# Side-chain swaps in a minibinder against a tail assembly chaperone

Target, a tail assembly chaperone: MSFEKMKVDELRQIADDFAVDIDPKDNKQVVISKLVENGVTWDYYQKQLGEAEENPAPIVAPTPSFDEPAETEEETPVLLRMTRANPTFEVRGARFTRDNPYAIVKERDADFIIENYEGFRIASPREVKEFYS

Starting binder: SERRLEMLFNFVEDNYFRAERIVETRNLSGEAHAFFHMFAYFYRKAKKASGSDKRMYAKIALSYYRRFMKLVQ

Backbone model:
Amino acid sequence: MSFEKMKVDELRQIADDFAVDIDPKDNKQVVISKLVENGVTWDYYQKQLGEAEENPAPIVAPTPSFDEPAETEEETPVLLRMTRANPTFEVRGARFTRDNPYAIVKERDADFIIENYEGFRIASPREVKEFYS
Amino acid sequence: SERRLEMLFNFVEDNYFRAERIVETRNLSGEAHAFFHMFAYFYRKAKKASGSDKRMYAKIALSYYRRFMKLVQ
């Protein structure tokens, strides 16, 4: 059995459930191709449905412990963009200038800067690509 | 619904482990590492969040994952 047995409306709902971008004009075969390209194969989808039914409440008996190690969050670098018109701005060891409005900072520092200052945001995928080009 | 959100997050998490293995086993460009780091950041935000925030972070994470995969494939 496969996605080809399903209605296109159902396939579009699956794409929405897995955040797969589908154009309104895409026909059924294109929708199926996009699902598979994004990792949503028929087997994966059936596995997700089967697990949800077999274990409707897998009771998180191993509830991820209350003391989850948090160090990994502090070590994740992110690219932060300054959109303010400042000629220069320095915070938490990061320096932004009008000519170079990007800085790589740790997740904790990015959260602090965004929360406490206007004109900063996480860089978009296009901006990340530009920064590293 | 909660089930749909769980399915979305599980998908993000499964792809995070796949991406992590690729990073551990290949020599990747700085751009690929940057997309992986952005993916990891939003995956962790999604893991801790709930409701509409979790959905938002999960979708952003997948956008970075797709960019990452295009560079390594």
């Amino acid at each position: 059995m496969s996605f080809e047995k399903m209605k296109v409306d159902e396939l579009r709902q699956i794409a929405d459930d897995f955040a797969v971008d589908i154009d309104p004009k895409d026909n059924k075969q294109v929708v199926i191709s996009k699902l598979v390209e994004n990792g949503v194969t028929w087997d994966y989808y059936q596995k997700q449905l089967g697990e949800a039914e077999e274990n409707p409440a897998p009771i998180v008996a191993p509830t991820p412990s209350f003391d989850e190690p948090a160090e990994t969050e502090e070590e994740t670098p992110v690219l932060l963009r300054m959109t303010r018109a400042n000629p220069t701005f320095e915070v938490r060891g990061a320096r932004f200038t009008r000519d170079n409005p990007y800085a790589i900072v740790k997740e904790r520092d990015a959260d602090f800067i965004i929360e406490n200052y206007e004109g900063f945001r996480i860089a978009s995928p296009r901006e990340v690509k530009e920064f590293y080009s | 619904s909660e089930r749909r959100l769980e399915m979305l997050f599980n998908f993000v998490e499964d792809n995070y482990f796949r991406a992590e293995r690729i990073v551990e086993t290949r020599n990747l460009s700085g751009e690929a590492h940057a997309f992986f780091h952005m993916f990891a950041y939003f995956y962790r935000k999604a893991k801790k969040a709930s409701g509409s925030d979790k959905r938002m972070y999960a979708k952003i994470a997948l956008s970075y994952y797709r960019r990452f995969m295009k560079l390594v494939q």

Every structure and binding effect described here is a computed prediction, not a measurement.

## M7H + Y41R

In the starting binder, the first parent, Met7 on helix 1 rests against target Phe18 and Tyr45. Binder Tyr41 on helix 2 touches target Val78, Glu107 and Ile122 and hydrogen-bonds to Asp111.

The design is predicted to bind far worse and is dropped. It has no reliable pose. Both swaps may spoil nonpolar packing, but their effects cannot be separated.

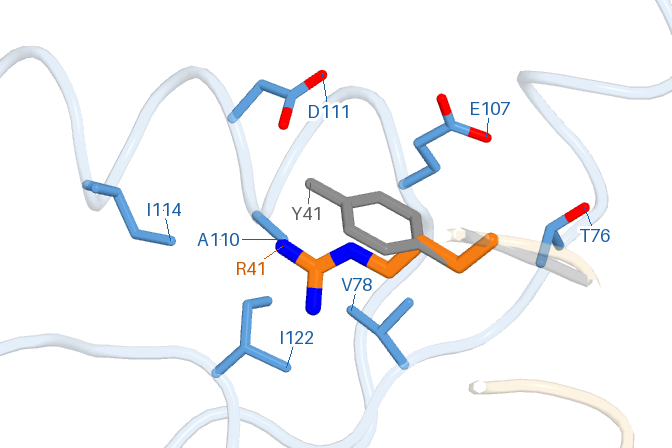
Y41R overlaid on the parent's pose, with the old side chain gray, the new one orange and target residues, including Val78, Asp111 and Ile122, blue. Dashes in these pictures mark polar contacts in a single prediction; the text follows the consensus of the predictions, so the two can differ.

## H37I

Binder His37, on helix 2, lies against target Pro77. Isoleucine is predicted to be neutral, so the parent stays. Ile37 meets the same proline, suggesting that histidine's polar ring is dispensable.

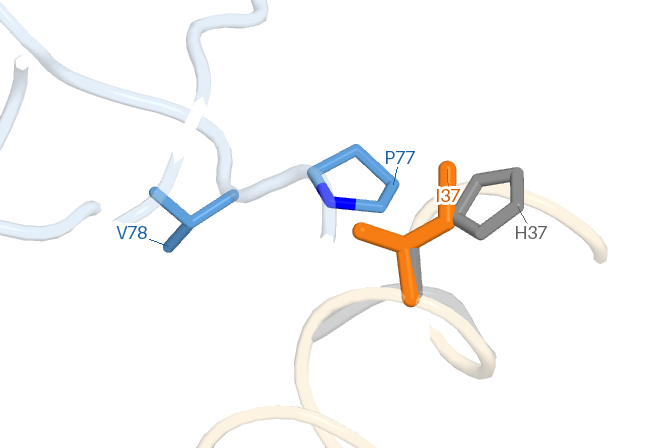
H37I beside target Pro77 and Val78.

## F11I

On binder helix 1, Phe11 sits among target Phe18, Gly39, Val40 and Tyr44. The swap is predicted to be strongly deleterious and is rejected. No dependable pose emerges; the smaller, branched isoleucine may fit this partly aromatic patch poorly.

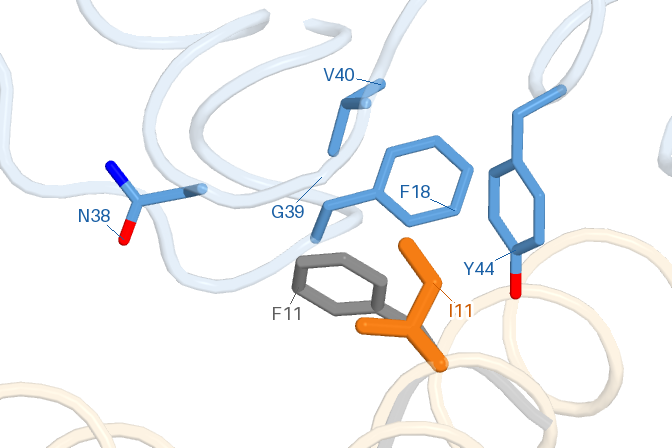
F11I among target Phe18, Val40 and Tyr44.

## M38N

Binder Met38, on helix 2, touches the target strand residues Val78, Leu79 and Ile122.

With asparagine, the design is predicted to bind far better and becomes the parent. Asn38 still touches target Ile122 and hydrogen-bonds to the backbone of Leu79 and Ala123. Its amide probably satisfies backbone groups that methionine can only cover.

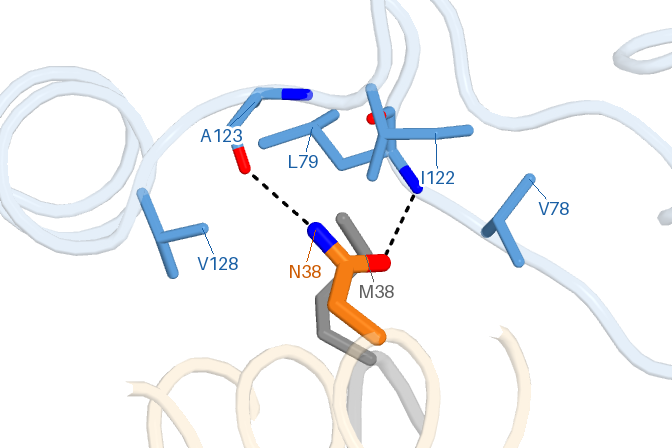
M38N with target Leu79, Ile122 and Ala123.

## F11D + R44K

Binder Phe11 occupies the patch around target Phe18. On helix 2, binder Arg44 touches target Glu73, hydrogen-bonds to Thr76 and forms a salt bridge with Glu107.

The design is predicted to bind far worse, leaving the parent unchanged. Lys44 keeps both polar links, but Asp11 has no lasting contact, the pose shifts, and binder Arg4 and Met7 lose target Asp17 and Phe18, respectively. Losing the ring is a plausible cause, though neither swap is isolated.

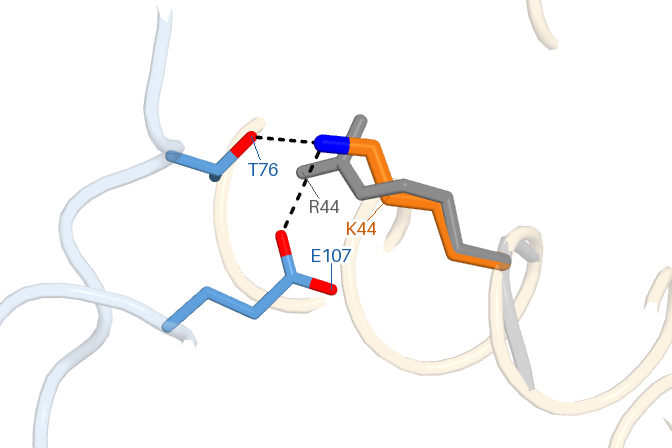
R44K near target Thr76 and Glu107, with the parent overlaid on the new pose.

## G30P

Binder Gly30, early in helix 2, grazes target Tyr132. Proline is predicted to be neutral and is not kept. It rests on that tyrosine, a gain perhaps offset by binder Arg44 losing its hydrogen bond to target Thr76.

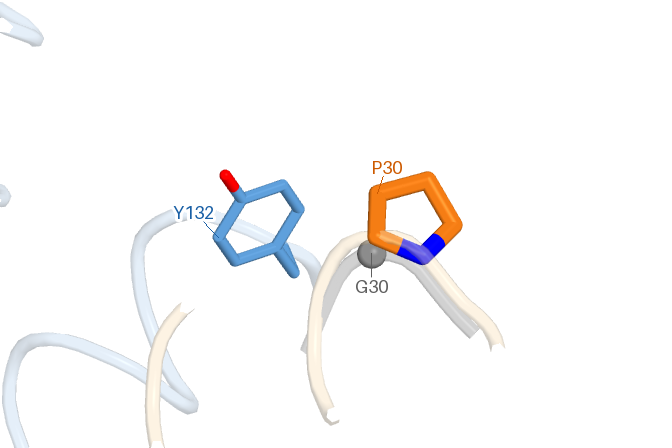
G30P beside target Tyr132.

## R67E

On binder helix 3, Arg67 leans on target Pro125. Reversing its charge is predicted to be beneficial, and this design becomes the parent. Glu67 forms a salt bridge with target Lys129, which binder Phe35 now also touches. Attraction probably replaces repulsion between two positive side chains.

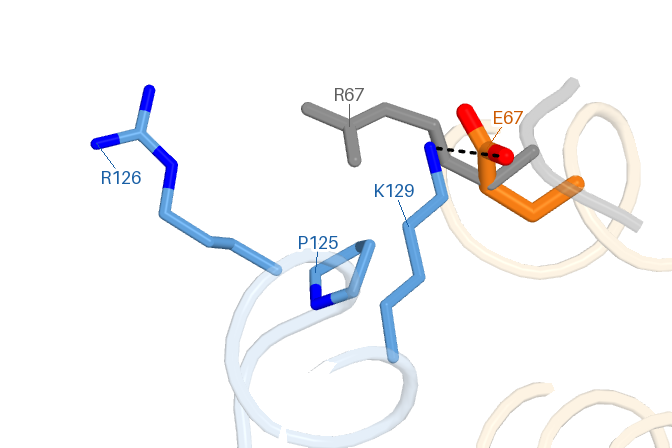
R67E with target Pro125, Arg126 and Lys129.

## R44Y

In this parent, binder Arg44 hydrogen-bonds to the backbone of target Glu73 and pairs with Glu107. The tyrosine design is predicted to bind worse and is dropped. Binder Tyr44 finds no stable partner, suggesting that this acidic region prefers a positive charge.

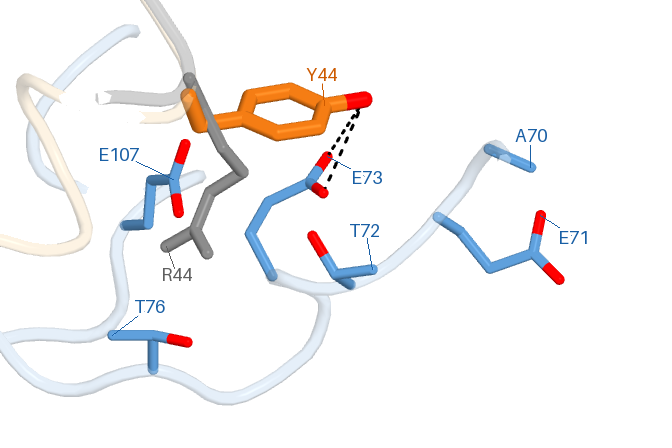
R44Y near target Glu73, Thr76 and Glu107.

## N10R

Binder Asn10, on helix 1, only brushes target Tyr44 and Gln48. Predicted binding is about the same with arginine, and the parent stands. Arg10 lies along target Gln48, a contact perhaps too peripheral to matter.

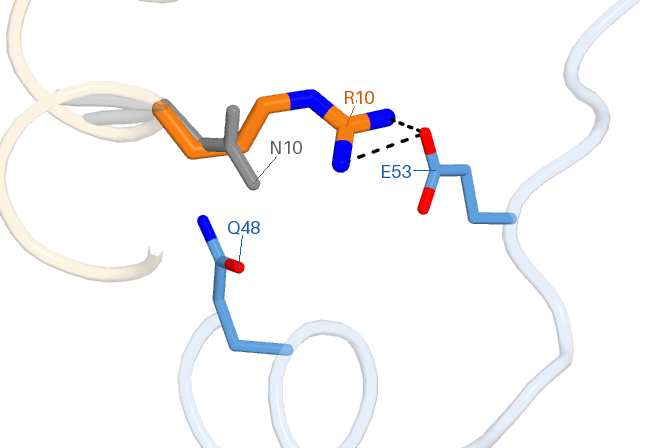
N10R near target Gln48 and Glu53.

## M7I

Binder Met7 spans target Phe18 and Tyr45. The swap is predicted to be neutral, so methionine stays. Ile7 reaches only the phenylalanine, which may be sufficient nonpolar contact here.

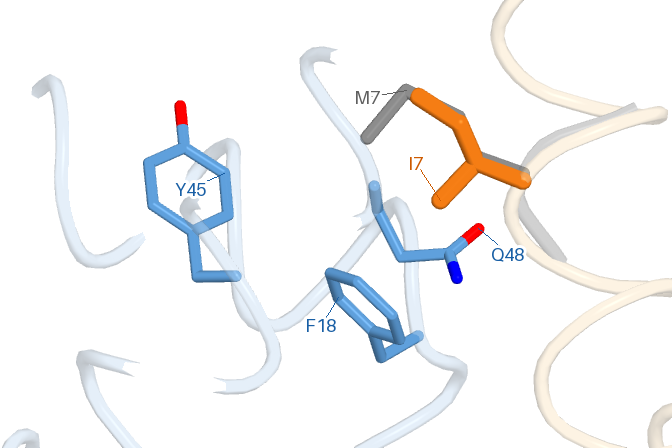
M7I with target Phe18, Tyr45 and Gln48.

## K45F

Binder Lys45, on helix 2, forms a salt bridge with target Asp111. Phenylalanine is predicted to be deleterious and is rejected. The ring hardly reaches the aspartate, and the lost charge pair is the likely cost.

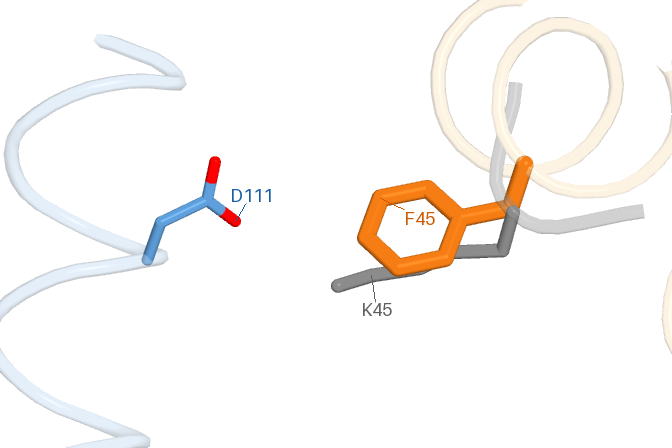
K45F beside target Asp111.

## Y64T

On helix 3, binder Tyr64 covers target Ala123, Ser124 and Pro125 and hydrogen-bonds to the Ala123 backbone. The design is predicted to bind far worse, so tyrosine stays. Thr64 makes no persistent contact, probably because it is too short to supply either the packing or the bond.

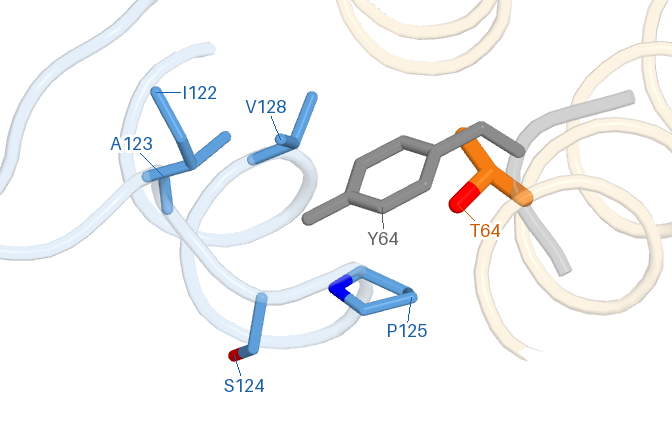
Y64T with target Ala123, Ser124 and Pro125.

## L8K

Binder Leu8, on helix 1, contacts target Phe18. With lysine, the design is predicted to bind worse and is set aside. Lys8 lies against target Asp17 instead, without a salt bridge, apparently a poor trade for hydrophobic contact.

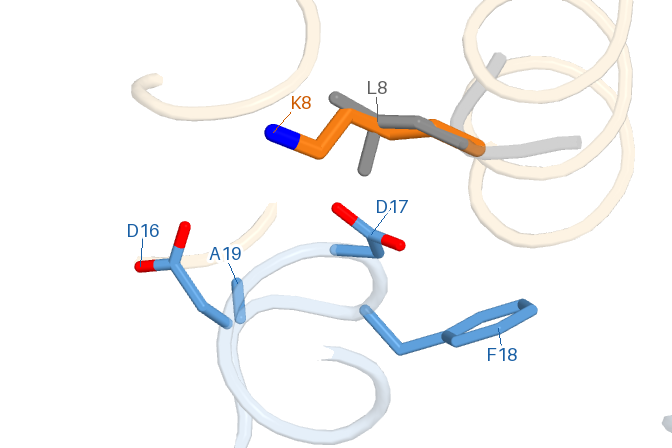
L8K near target Asp17 and Phe18.

## F11E

Binder Phe11 still touches target Phe18, Gly39, Val40 and Tyr44. Glutamate is predicted to be neutral, and the parent is retained.

Glu11 has no consistent partner and the pose shifts: binder Arg4 and Met7 lose contacts, while binder His33, Ala34 and His37 meet target Phe66. These contacts may compensate, so the result need not mean that the original patch accepts an acid.

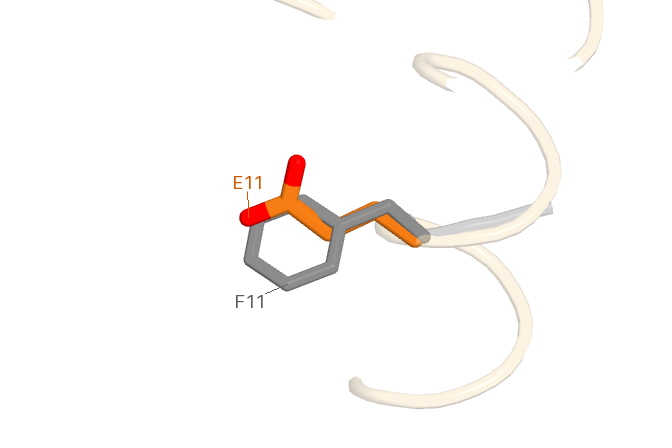
F11E with the parent overlaid on the new pose and no target residue near enough to draw.

## E6R + A34G

Binder Glu6, on helix 1, has no regular target contact, while binder Ala34, on helix 2, touches target Tyr132.

Together the swaps are predicted to be beneficial, giving a new parent. Arg6 also lacks a partner, and Gly34 only skims target Val128 and Tyr132. The contacts do not explain the gain, and neither swap can be credited alone.

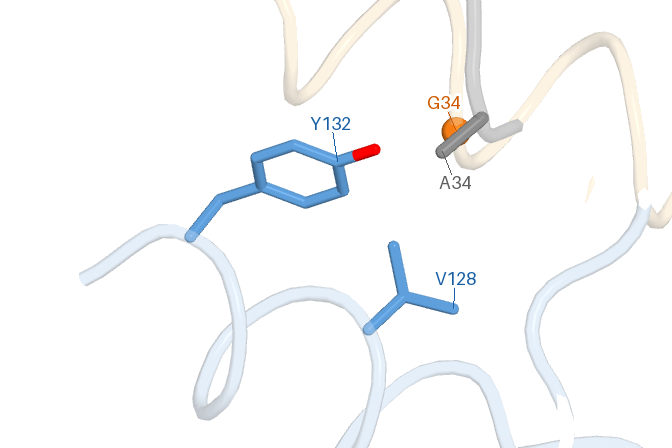
A34G beside target Val128 and Tyr132.

## R6Y + F35I

Binder Arg6 is unpaired, and binder Phe35, on helix 2, lies across target Pro125, Val128 and Lys129.

The combination is predicted to be neutral and is not adopted. Tyr6 reaches target Pro58 and Val60, but Ile35 loses target Lys129, and binder Arg55 and Glu67 lose their salt bridges. Gains and losses may cancel.

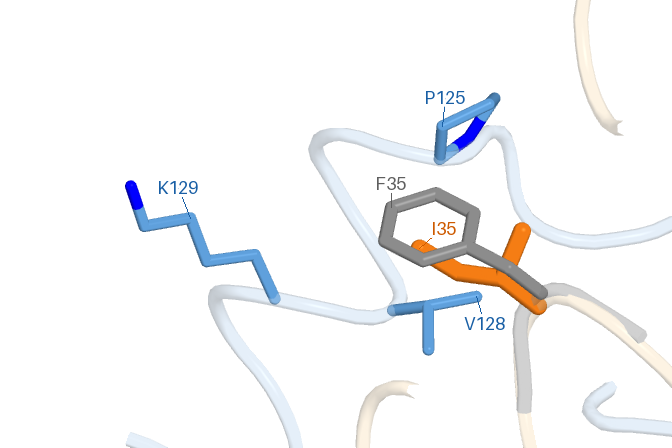
F35I with target Pro125, Val128 and Lys129.

## E6R + A34G + M38N + R67E

The best design carries these four swaps and is predicted to bind far better than the start, with a confidently modelled interface.

Final binder: SERRLRMLFNFVEDNYFRAERIVETRNLSGEAHGFFHNFAYFYRKAKKASGSDKRMYAKIALSYYREFMKLVQ

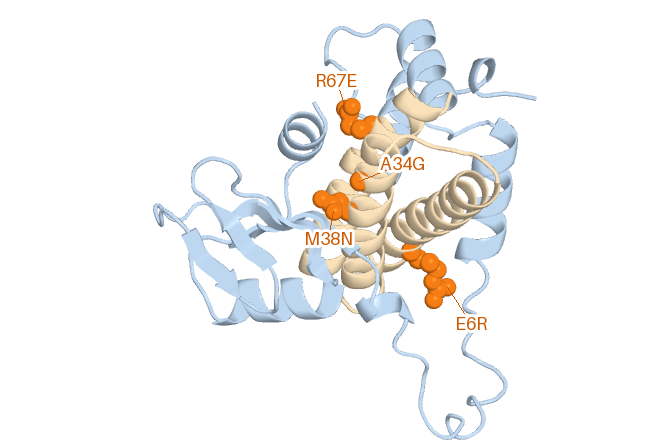
The final complex, with the target pale blue, the binder pale orange and side chains that differ from the start as orange spheres.

## What the target wants from a binder

The predictions favor hydrogen bonds to the target backbone, from a small amide at binder position 38 and a long-reaching tyrosine at 64. They also favor complementary charges: positive at binder 44 and 45, facing target Glu107 and Asp111, and negative at 67, facing target Lys129.

Around target Phe18, the modelled pose favors nonpolar side chains at binder 7 and 8 and phenylalanine at 11, where every design with a replacement loses or shifts the pose. Binder Tyr41 is worth keeping, and Arg6 and Gly34 are best carried together, though that evidence comes from paired swaps.

Binder positions 10, 30 and 37 tolerate the swaps tried without predicted gain. The predictions argue against shortening binder Tyr64, placing lysine at 8, or trading the charges at 44 and 45 for aromatic rings.